# Substitutions in a minibinder against a putative homoserine dehydrogenase

The target is a putative homoserine dehydrogenase from Gammaproteobacteria.

Target sequence: MKRINVAICGFGRIGQQIAELLLNRSTYYKQKYQIDARLVGVCNSSSGLIDQEGLQASKWLDKTQYQAGLTEQKFLEQVQADVIIETGPSDYVTGGKGLFYLNYALTHNMNAIAVSKGALVLEGKN

Starting minibinder: STYYLDATVLTRDEDGRPARYDFRVEITEEEDGRYRARARLVSSTRPGPISARARRLLVLFLLLLLPGDDATVEVGDRSVTVTVR

Predicted starting complex, target first:
Amino acid sequence: MKRINVAICGFGRIGQQIAELLLNRSTYYKQKYQIDARLVGVCNSSSGLIDQEGLQASKWLDKTQYQAGLTEQKFLEQVQADVIIETGPSDYVTGGKGLFYLNYALTHNMNAIAVSKGALVLEGKN
Amino acid sequence: STYYLDATVLTRDEDGRPARYDFRVEITEEEDGRYRARARLVSSTRPGPISARARRLLVLFLLLLLPGDDATVEVGDRSVTVTVR
């Protein structure tokens, strides 16, 4: 079973939820779905963290552990990830950060998942 | 309640060529407390069904969207559905 190294670009509420679930459910995913995934990096718009042995919640919750400037191009050049999950804000008119991360993955033989929160529609009314 | 998001999965298929798959994901909270995420293929750069590698990445992603441990995964040629309790 090949381990999948995961990095998260965009570390707001959605990105942090993904990180939490990945850490807390890794054994379950490995046993039930044969998906052995490990979180090796996270970044926001200004800073990031990399731990190729596996990033723990204690590190990403501690703001003093973040390396300023370790984001976007610099982050991607240093993290050794099999898949980049991008969850930051998107602006389809200007291309946004999502386009940057997808283009990097395309040109560097990486897998990527880019999440757009376009128009979320709530259908809770009759 | 129903929520929508779009997701793009970029990977390489077995012949090493890049493959891009664009999905519309519908997330539904059912009356019985179940959550369902259904990703339907909207467009792709490769013909045929979702590749095995893309499907694996999509399954992982959908599992990471839902708050639950007991999941059922249904895989189709152009869709993946994950349901949790």

All structures and outcomes described here are computed predictions, and none has been measured experimentally.

## The helix and the N-terminal strand

Round 1 tests R56T+D70E. In the binder's helix, R56 hydrogen-bonds to the backbone of target Q34 and rests against target I35, while D70, in the fourth strand, forms a salt bridge with target K32. When the pair is introduced into the parent sequence (the best design so far), predicted binding declines. Neither new residue holds a steady contact, and binder L60 loses target I35 and A37. Either substitution could be responsible.

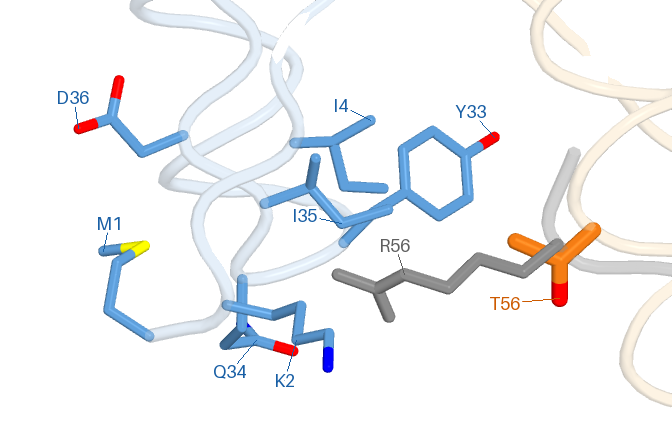
R56T near target Q34 and I35, with the old side chain in gray, the new one in orange and target residues in blue. Throughout, dashed lines are the polar contacts of just the one model drawn; the text counts only contacts that most of the models share.

Round 2 makes S1G at the binder's N-terminus, where serine has no lasting contact with the target. When it is modeled, the complex is essentially unaffected. Glycine is equally uninvolved, and the parent sequence is kept.

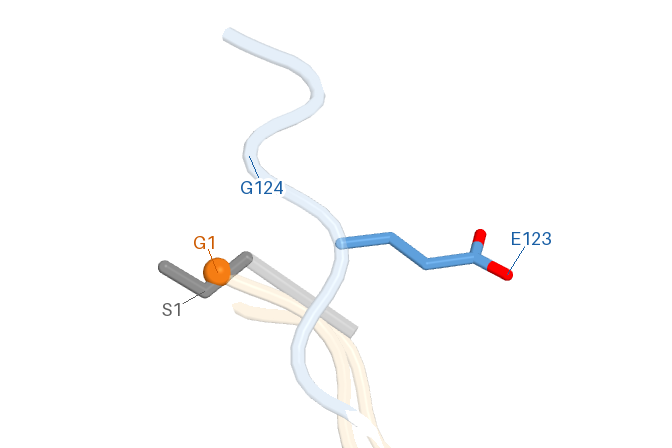
S1G with target E123 and G124.

Round 3 places Y3L+T8L in the first strand. Binder Y3 touches target L122, while T8 touches target L102 and pairs with the backbone of target A114. This form is predicted to perform worse than the parent sequence. Binder L8 keeps the threonine's contacts, but L3 shifts to target L120, and binder L65 loses its backbone hydrogen bond to target Q17. The cost cannot be assigned to one substitution.

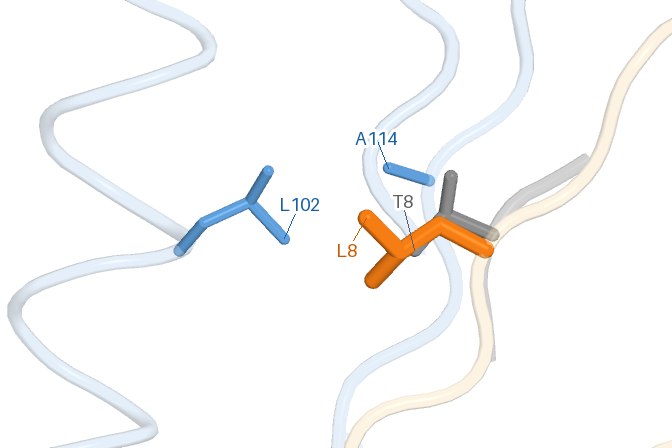
T8L with target L102 and A114.

Round 4 tests L60W, at a helix leucine that lies against target Y29, I35 and A37. With tryptophan in the parent sequence, expected binding declines. The ring meets target V6, I85 and I113 instead, while binder R56 loses its bond to target Q34 and binder L57 leaves target V83. The added bulk probably shifts how the helix sits.

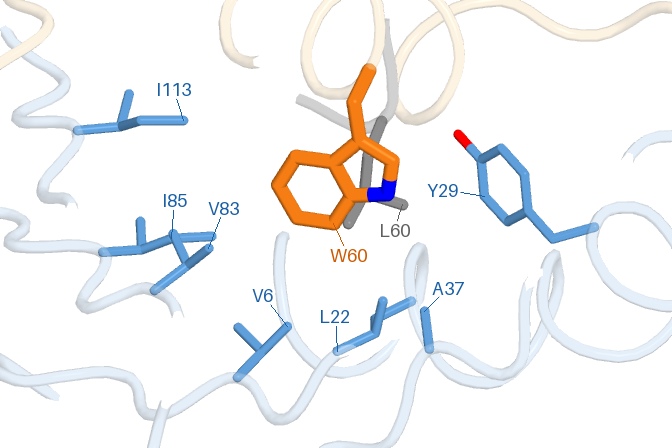
L60W among target V6, Y29, A37, I85 and I113.

Round 5 makes R56H, replacing the arginine that reaches target Q34 and I35. The modeled complex is strongly destabilized. Histidine finds no steady partner, and binder L60 again loses target I35 and A37. Together with round 1, this suggests that a shorter side chain cannot hold this part of the helix against the target.

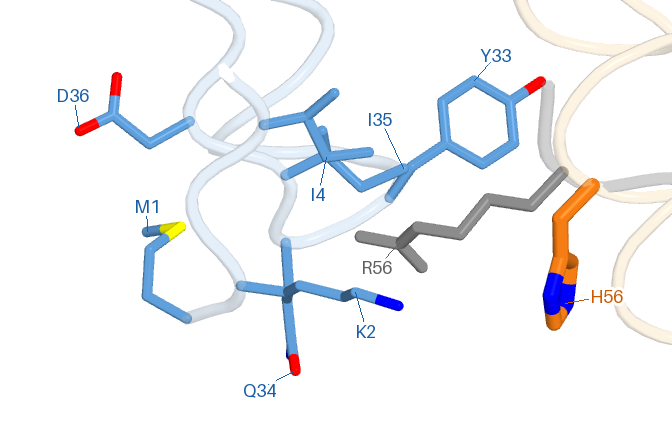
R56H near target Q34 and I35.

Round 6 combines Y4F+T11H in the first strand. Binder Y4 only grazes target A119, L120 and E123, whereas T11 hydrogen-bonds to target N111. The variant is predicted to perform far worse than the parent sequence. Binder F4 stays peripheral, H11 touches target N111 without the hydrogen bond, and binder R12 loses its bond to target N109. The lost polar contacts are a plausible cause, though neither substitution is tested alone.

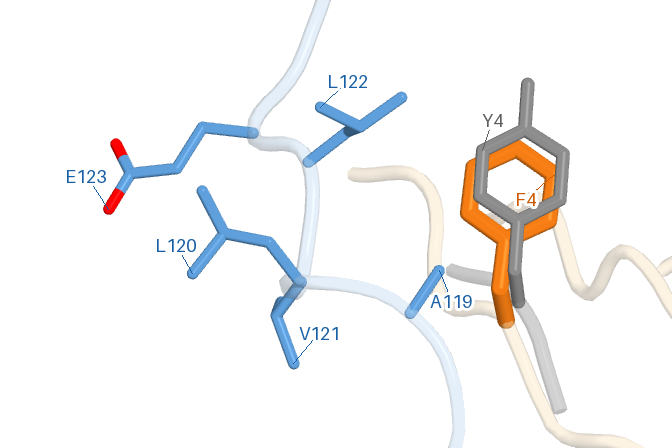
Y4F beside target A119, L120 and E123.

## The fourth strand, the loop and surrounding contacts

Round 7 introduces R12M+D69E. Binder R12, in the first strand, hydrogen-bonds to target N109 and the backbone of target L106. Binder D69, in the fourth, forms a salt bridge with target R25 and a backbone hydrogen bond to target Y28. With both substitutions, predicted binding falls sharply. Methionine still touches N109 but cannot supply arginine's hydrogen bonds, and glutamate keeps the Y28 bond without the salt bridge. Either loss may contribute.

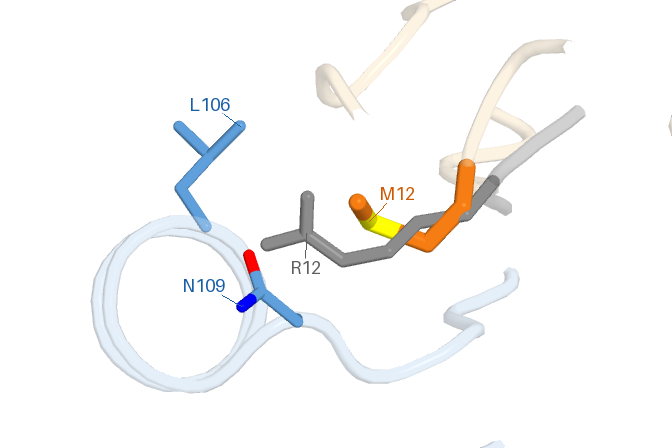
R12M with target L106 and N109.

Round 8 tests L60R at the leucine facing target Y29, I35 and A37. When it is modeled, the complex is greatly destabilized. Arginine retains I35 and bonds to Y29 through its backbone, but the A37 contact disappears, as does the bond from binder R56 to target Q34. Like tryptophan, arginine may be too large here, and it also brings charge into mostly nonpolar surroundings.

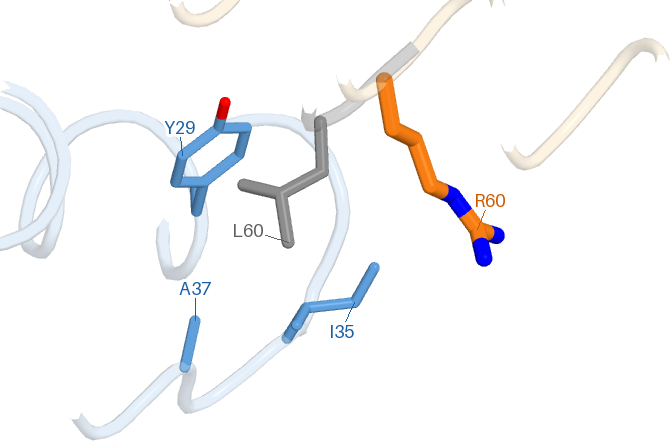
L60R with target Y29, I35 and A37.

Round 9 makes V9W+V73F. Binder V9, in the first strand, sits against target I113, and V73, in the fourth, against target Y33. This form is predicted to perform far worse than the parent sequence. The binder cannot be placed reliably on the target, so its new contacts are unknown. One or both rings may be too large for the space a valine occupies.

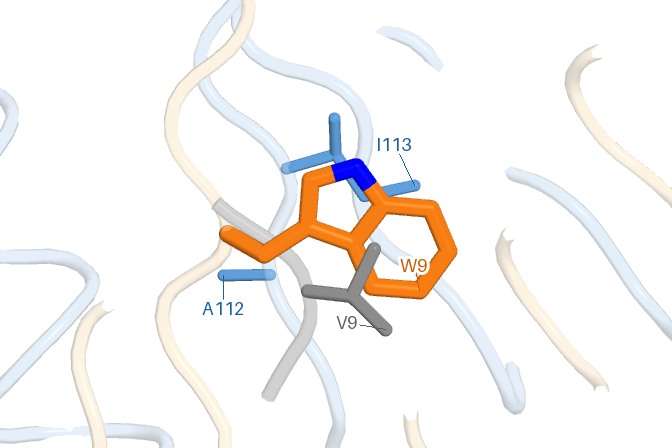
V9W with target A112 and I113.

Round 10 pairs F61H+G68A. Binder F61 extends from the helix to target I113 and V115, and the backbone of loop residue G68 bonds to target R25. When these substitutions enter the parent sequence, computed binding declines steeply. Alanine preserves the R25 bond and histidine keeps only I113, while backbone bonds to target Q17 and Y28 are lost elsewhere. A polar ring may suit the hydrophobic patch poorly, or the loop may need glycine's flexibility.

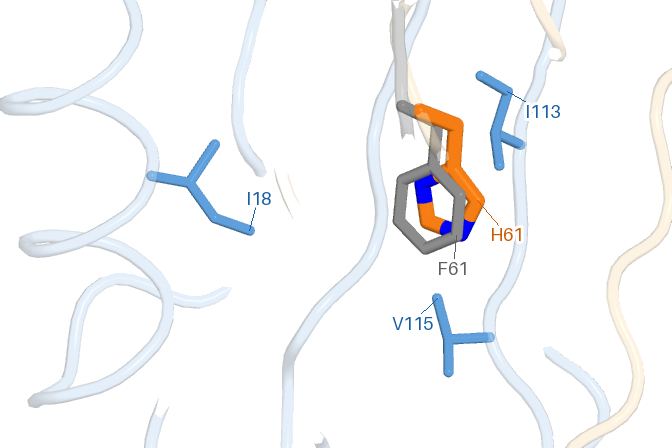
F61H with target I18, I113 and V115.

Round 11 tests D6P+R56K. Binder D6 pairs with the backbone of target S116, and R56 engages target Q34 and I35. The modeled complex is destabilized. Proline keeps a backbone bond to S116, and lysine lies along target I4 and I35 but does not bond to Q34. This fits the other replacements of R56, although proline may also strain the strand.

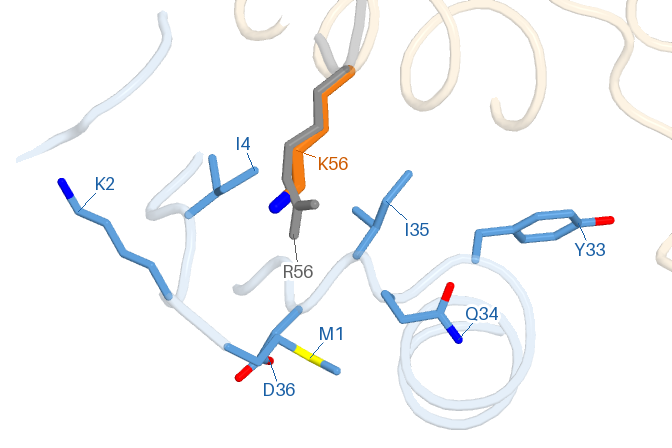
R56K near target I4, Q34 and I35.

Round 12 makes P67A+D69F. Binder P67, in the loop, only brushes target R25, while D69 forms the salt bridge with it and bonds to target Y28. Predicted performance is worse than that of the parent sequence. Alanine gains target L21 and a backbone bond to R25, and phenylalanine lies against R25 and Y28. However, the salt bridge is gone and the helix loses contacts with target Q17 and I18, which may outweigh the gains.

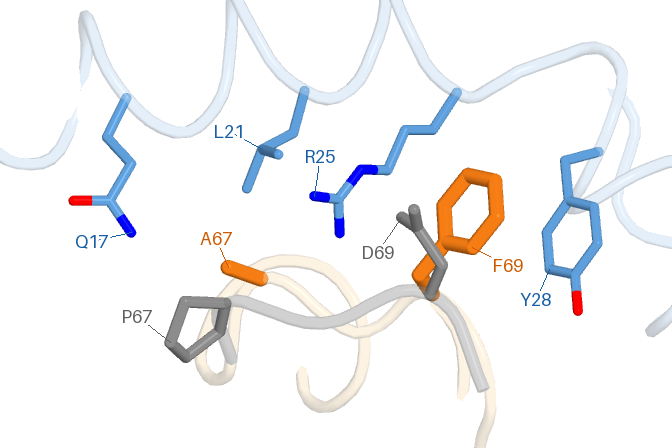
P67A+D69F with target Q17, L21, R25 and Y28.

Round 13 combines L57H+D69E. Binder L57, in the helix, contacts target V83 and N111, and D69 engages target R25 and Y28. With the pair introduced, predicted binding drops sharply. No dependable arrangement of the complex emerges, so contacts cannot explain the result. Both variants containing D69E fare badly, but each carries another substitution.

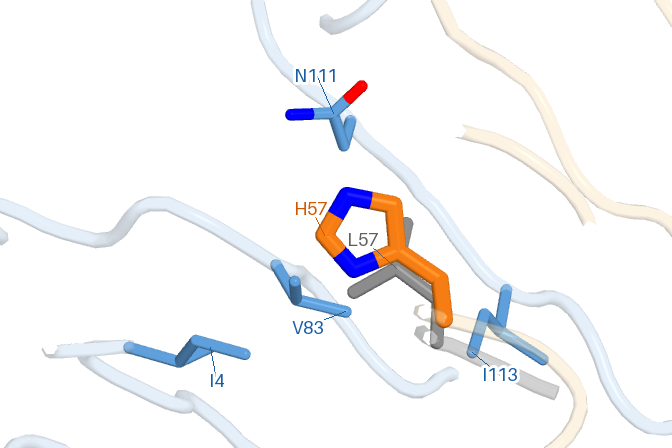
L57H among target I4, V83, N111 and I113.

## The helix face and the strand pairing

Round 14 tests R12N+L57I. Binder R12 bonds to target L106 and N109, and L57 touches target V83 and N111. When the pair is modeled, the complex is strongly destabilized. Asparagine keeps only N109 and isoleucine only N111. Reach and shape therefore seem to matter at one or both positions, even when polar or nonpolar character is conserved.

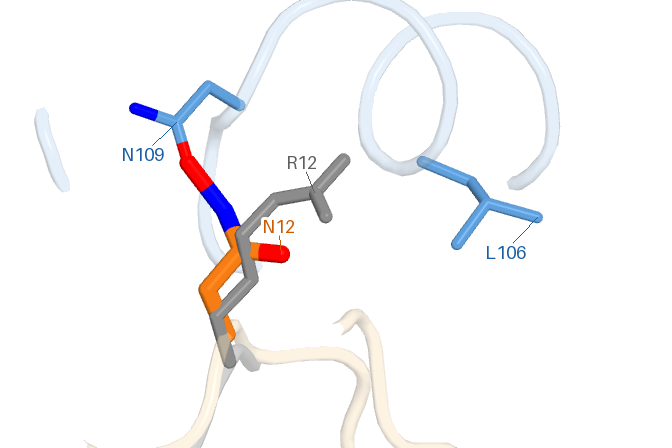
R12N with target L106 and N109.

Round 15 makes L64N, at a helix leucine surrounded by target I18, L21, L22 and Y29. This form is predicted to perform better than the parent sequence and replaces it. Asparagine keeps all these neighbors and adds hydrogen bonds to Y29 and the backbone of L22. It probably satisfies polar groups that leucine cannot, within a site that otherwise looks hydrophobic. The gain comes despite loss of the salt bridge between binder D69 and target R25.

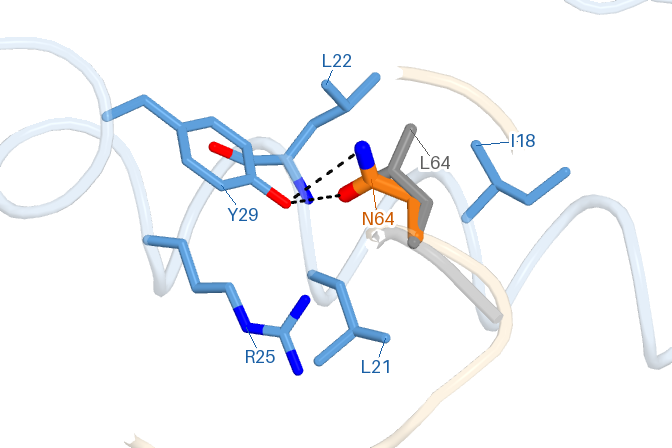
L64N among target I18, L21, L22, R25 and Y29.

Round 16 adds A7V to the parent sequence, which now carries L64N. Binder A7 makes only glancing contact with target I113 and A114. With valine introduced, predicted binding holds roughly steady. The larger side chain engages those residues no more closely, and the substitution is not kept.

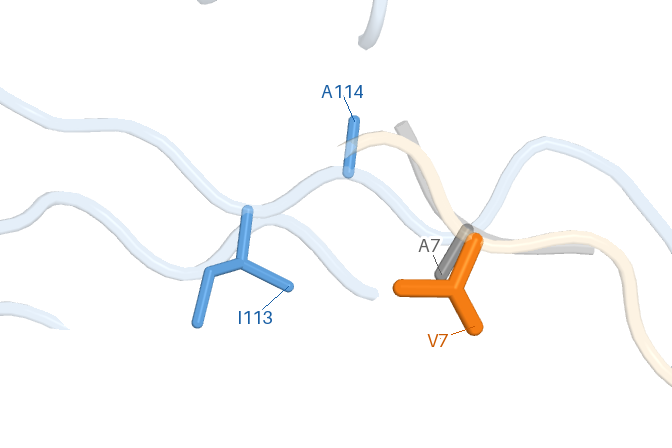
A7V with target I113 and A114.

Round 17 tests L10A+F61L. Binder L10 touches target L102, A105 and L106 and pairs with the backbone of target A112, while F61 now contacts target I18, I85, I113 and V115. The modeled complex is stabilized, and both substitutions are carried forward. Alanine keeps L102, L106 and the backbone pairing, leucine keeps I113 and V115, and binder Y4 gains target V121. Smaller nonpolar side chains may let the binder settle more comfortably, but the contacts do not clearly explain the gain, and neither substitution is isolated.

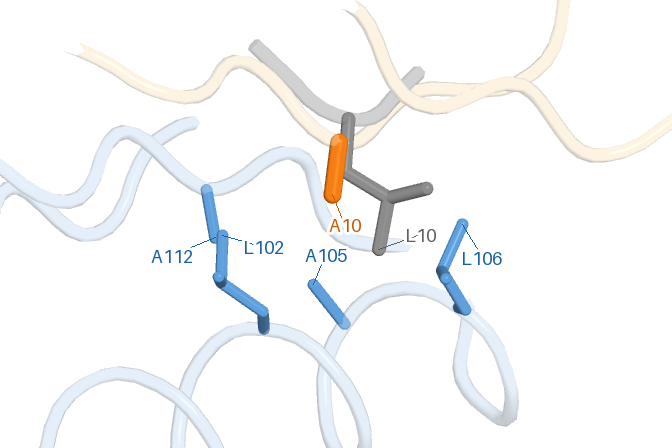
L10A with target L102, A105, L106 and A112.

Round 18 makes S1P+T8S. Binder S1 lightly brushes target K125, and T8 contacts target L102 and the backbone of target A114. This form is predicted to perform on a par with the parent sequence, which is retained. Proline has no steady contact, and serine reproduces the threonine's interactions.

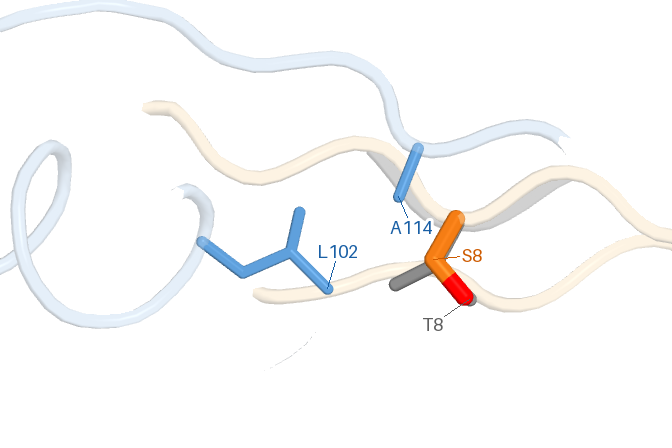
T8S, from S1P+T8S, with target L102 and A114.

Round 19 tests T8S alone, at the same threonine beside target L102 and A114. When it is introduced, expected binding is about the same, and the parent sequence stands. Both contacts persist, suggesting that threonine's methyl group contributes little.

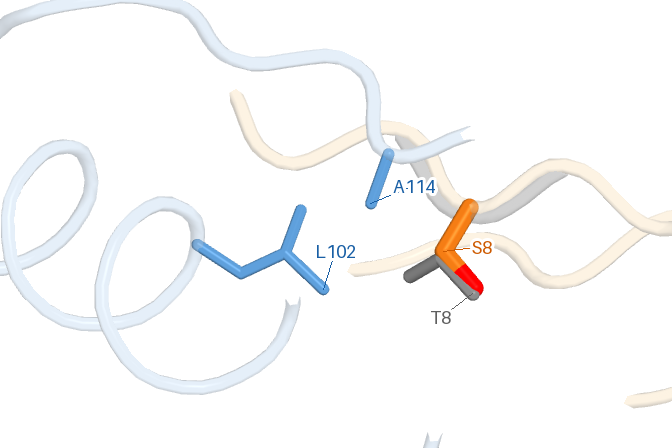
T8S alone with target L102 and A114.

## The whole interface

The best design carries L10A+F61L+L64N. It is predicted to bind far better than the starting design, and its interface is modeled with confidence.

Final sequence: STYYLDATVATRDEDGRPARYDFRVEITEEEDGRYRARARLVSSTRPGPISARARRLLVLLLLNLLPGDDATVEVGDRSVTVTVR

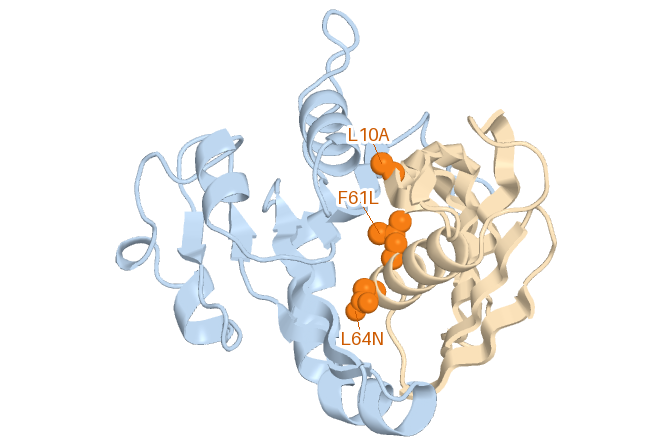
The final complex, with the target in pale blue, the binder in pale orange and the side chains of L10A+F61L+L64N as orange spheres.

The predictions favor a first strand whose positions 6, 8 and 10 pair with the backbone of target S116, A114 and A112. Threonine or serine suits binder position 8, and the best design keeps valine at 9, a hydrogen-bonding threonine at 11 and an arginine at 12 that reaches the backbone of target L106.

In the binder's helix, the clearest preference is for asparagine at 64, which fits among hydrophobic residues while bonding to target L22 and Y29. Leucine is favored at 57 and 60, and at 61 in combination with alanine at 10. Arginine is preferred at 56, although R56 and L60 are tested only in the starting design and lose their original contacts in the final one. Beyond the helix, the loop backbone bonds to target R25, and binder D70 and A71 engage target Y28 and K32.

The predictions disfavor histidine at binder position 56 and bulky or positively charged replacements at 60. With less certainty, because the evidence comes from paired substitutions, they also disfavor histidine at 11, 57 or 61, shorter side chains at 12, glutamate or phenylalanine at 69, and large aromatic rings at 9 and 73.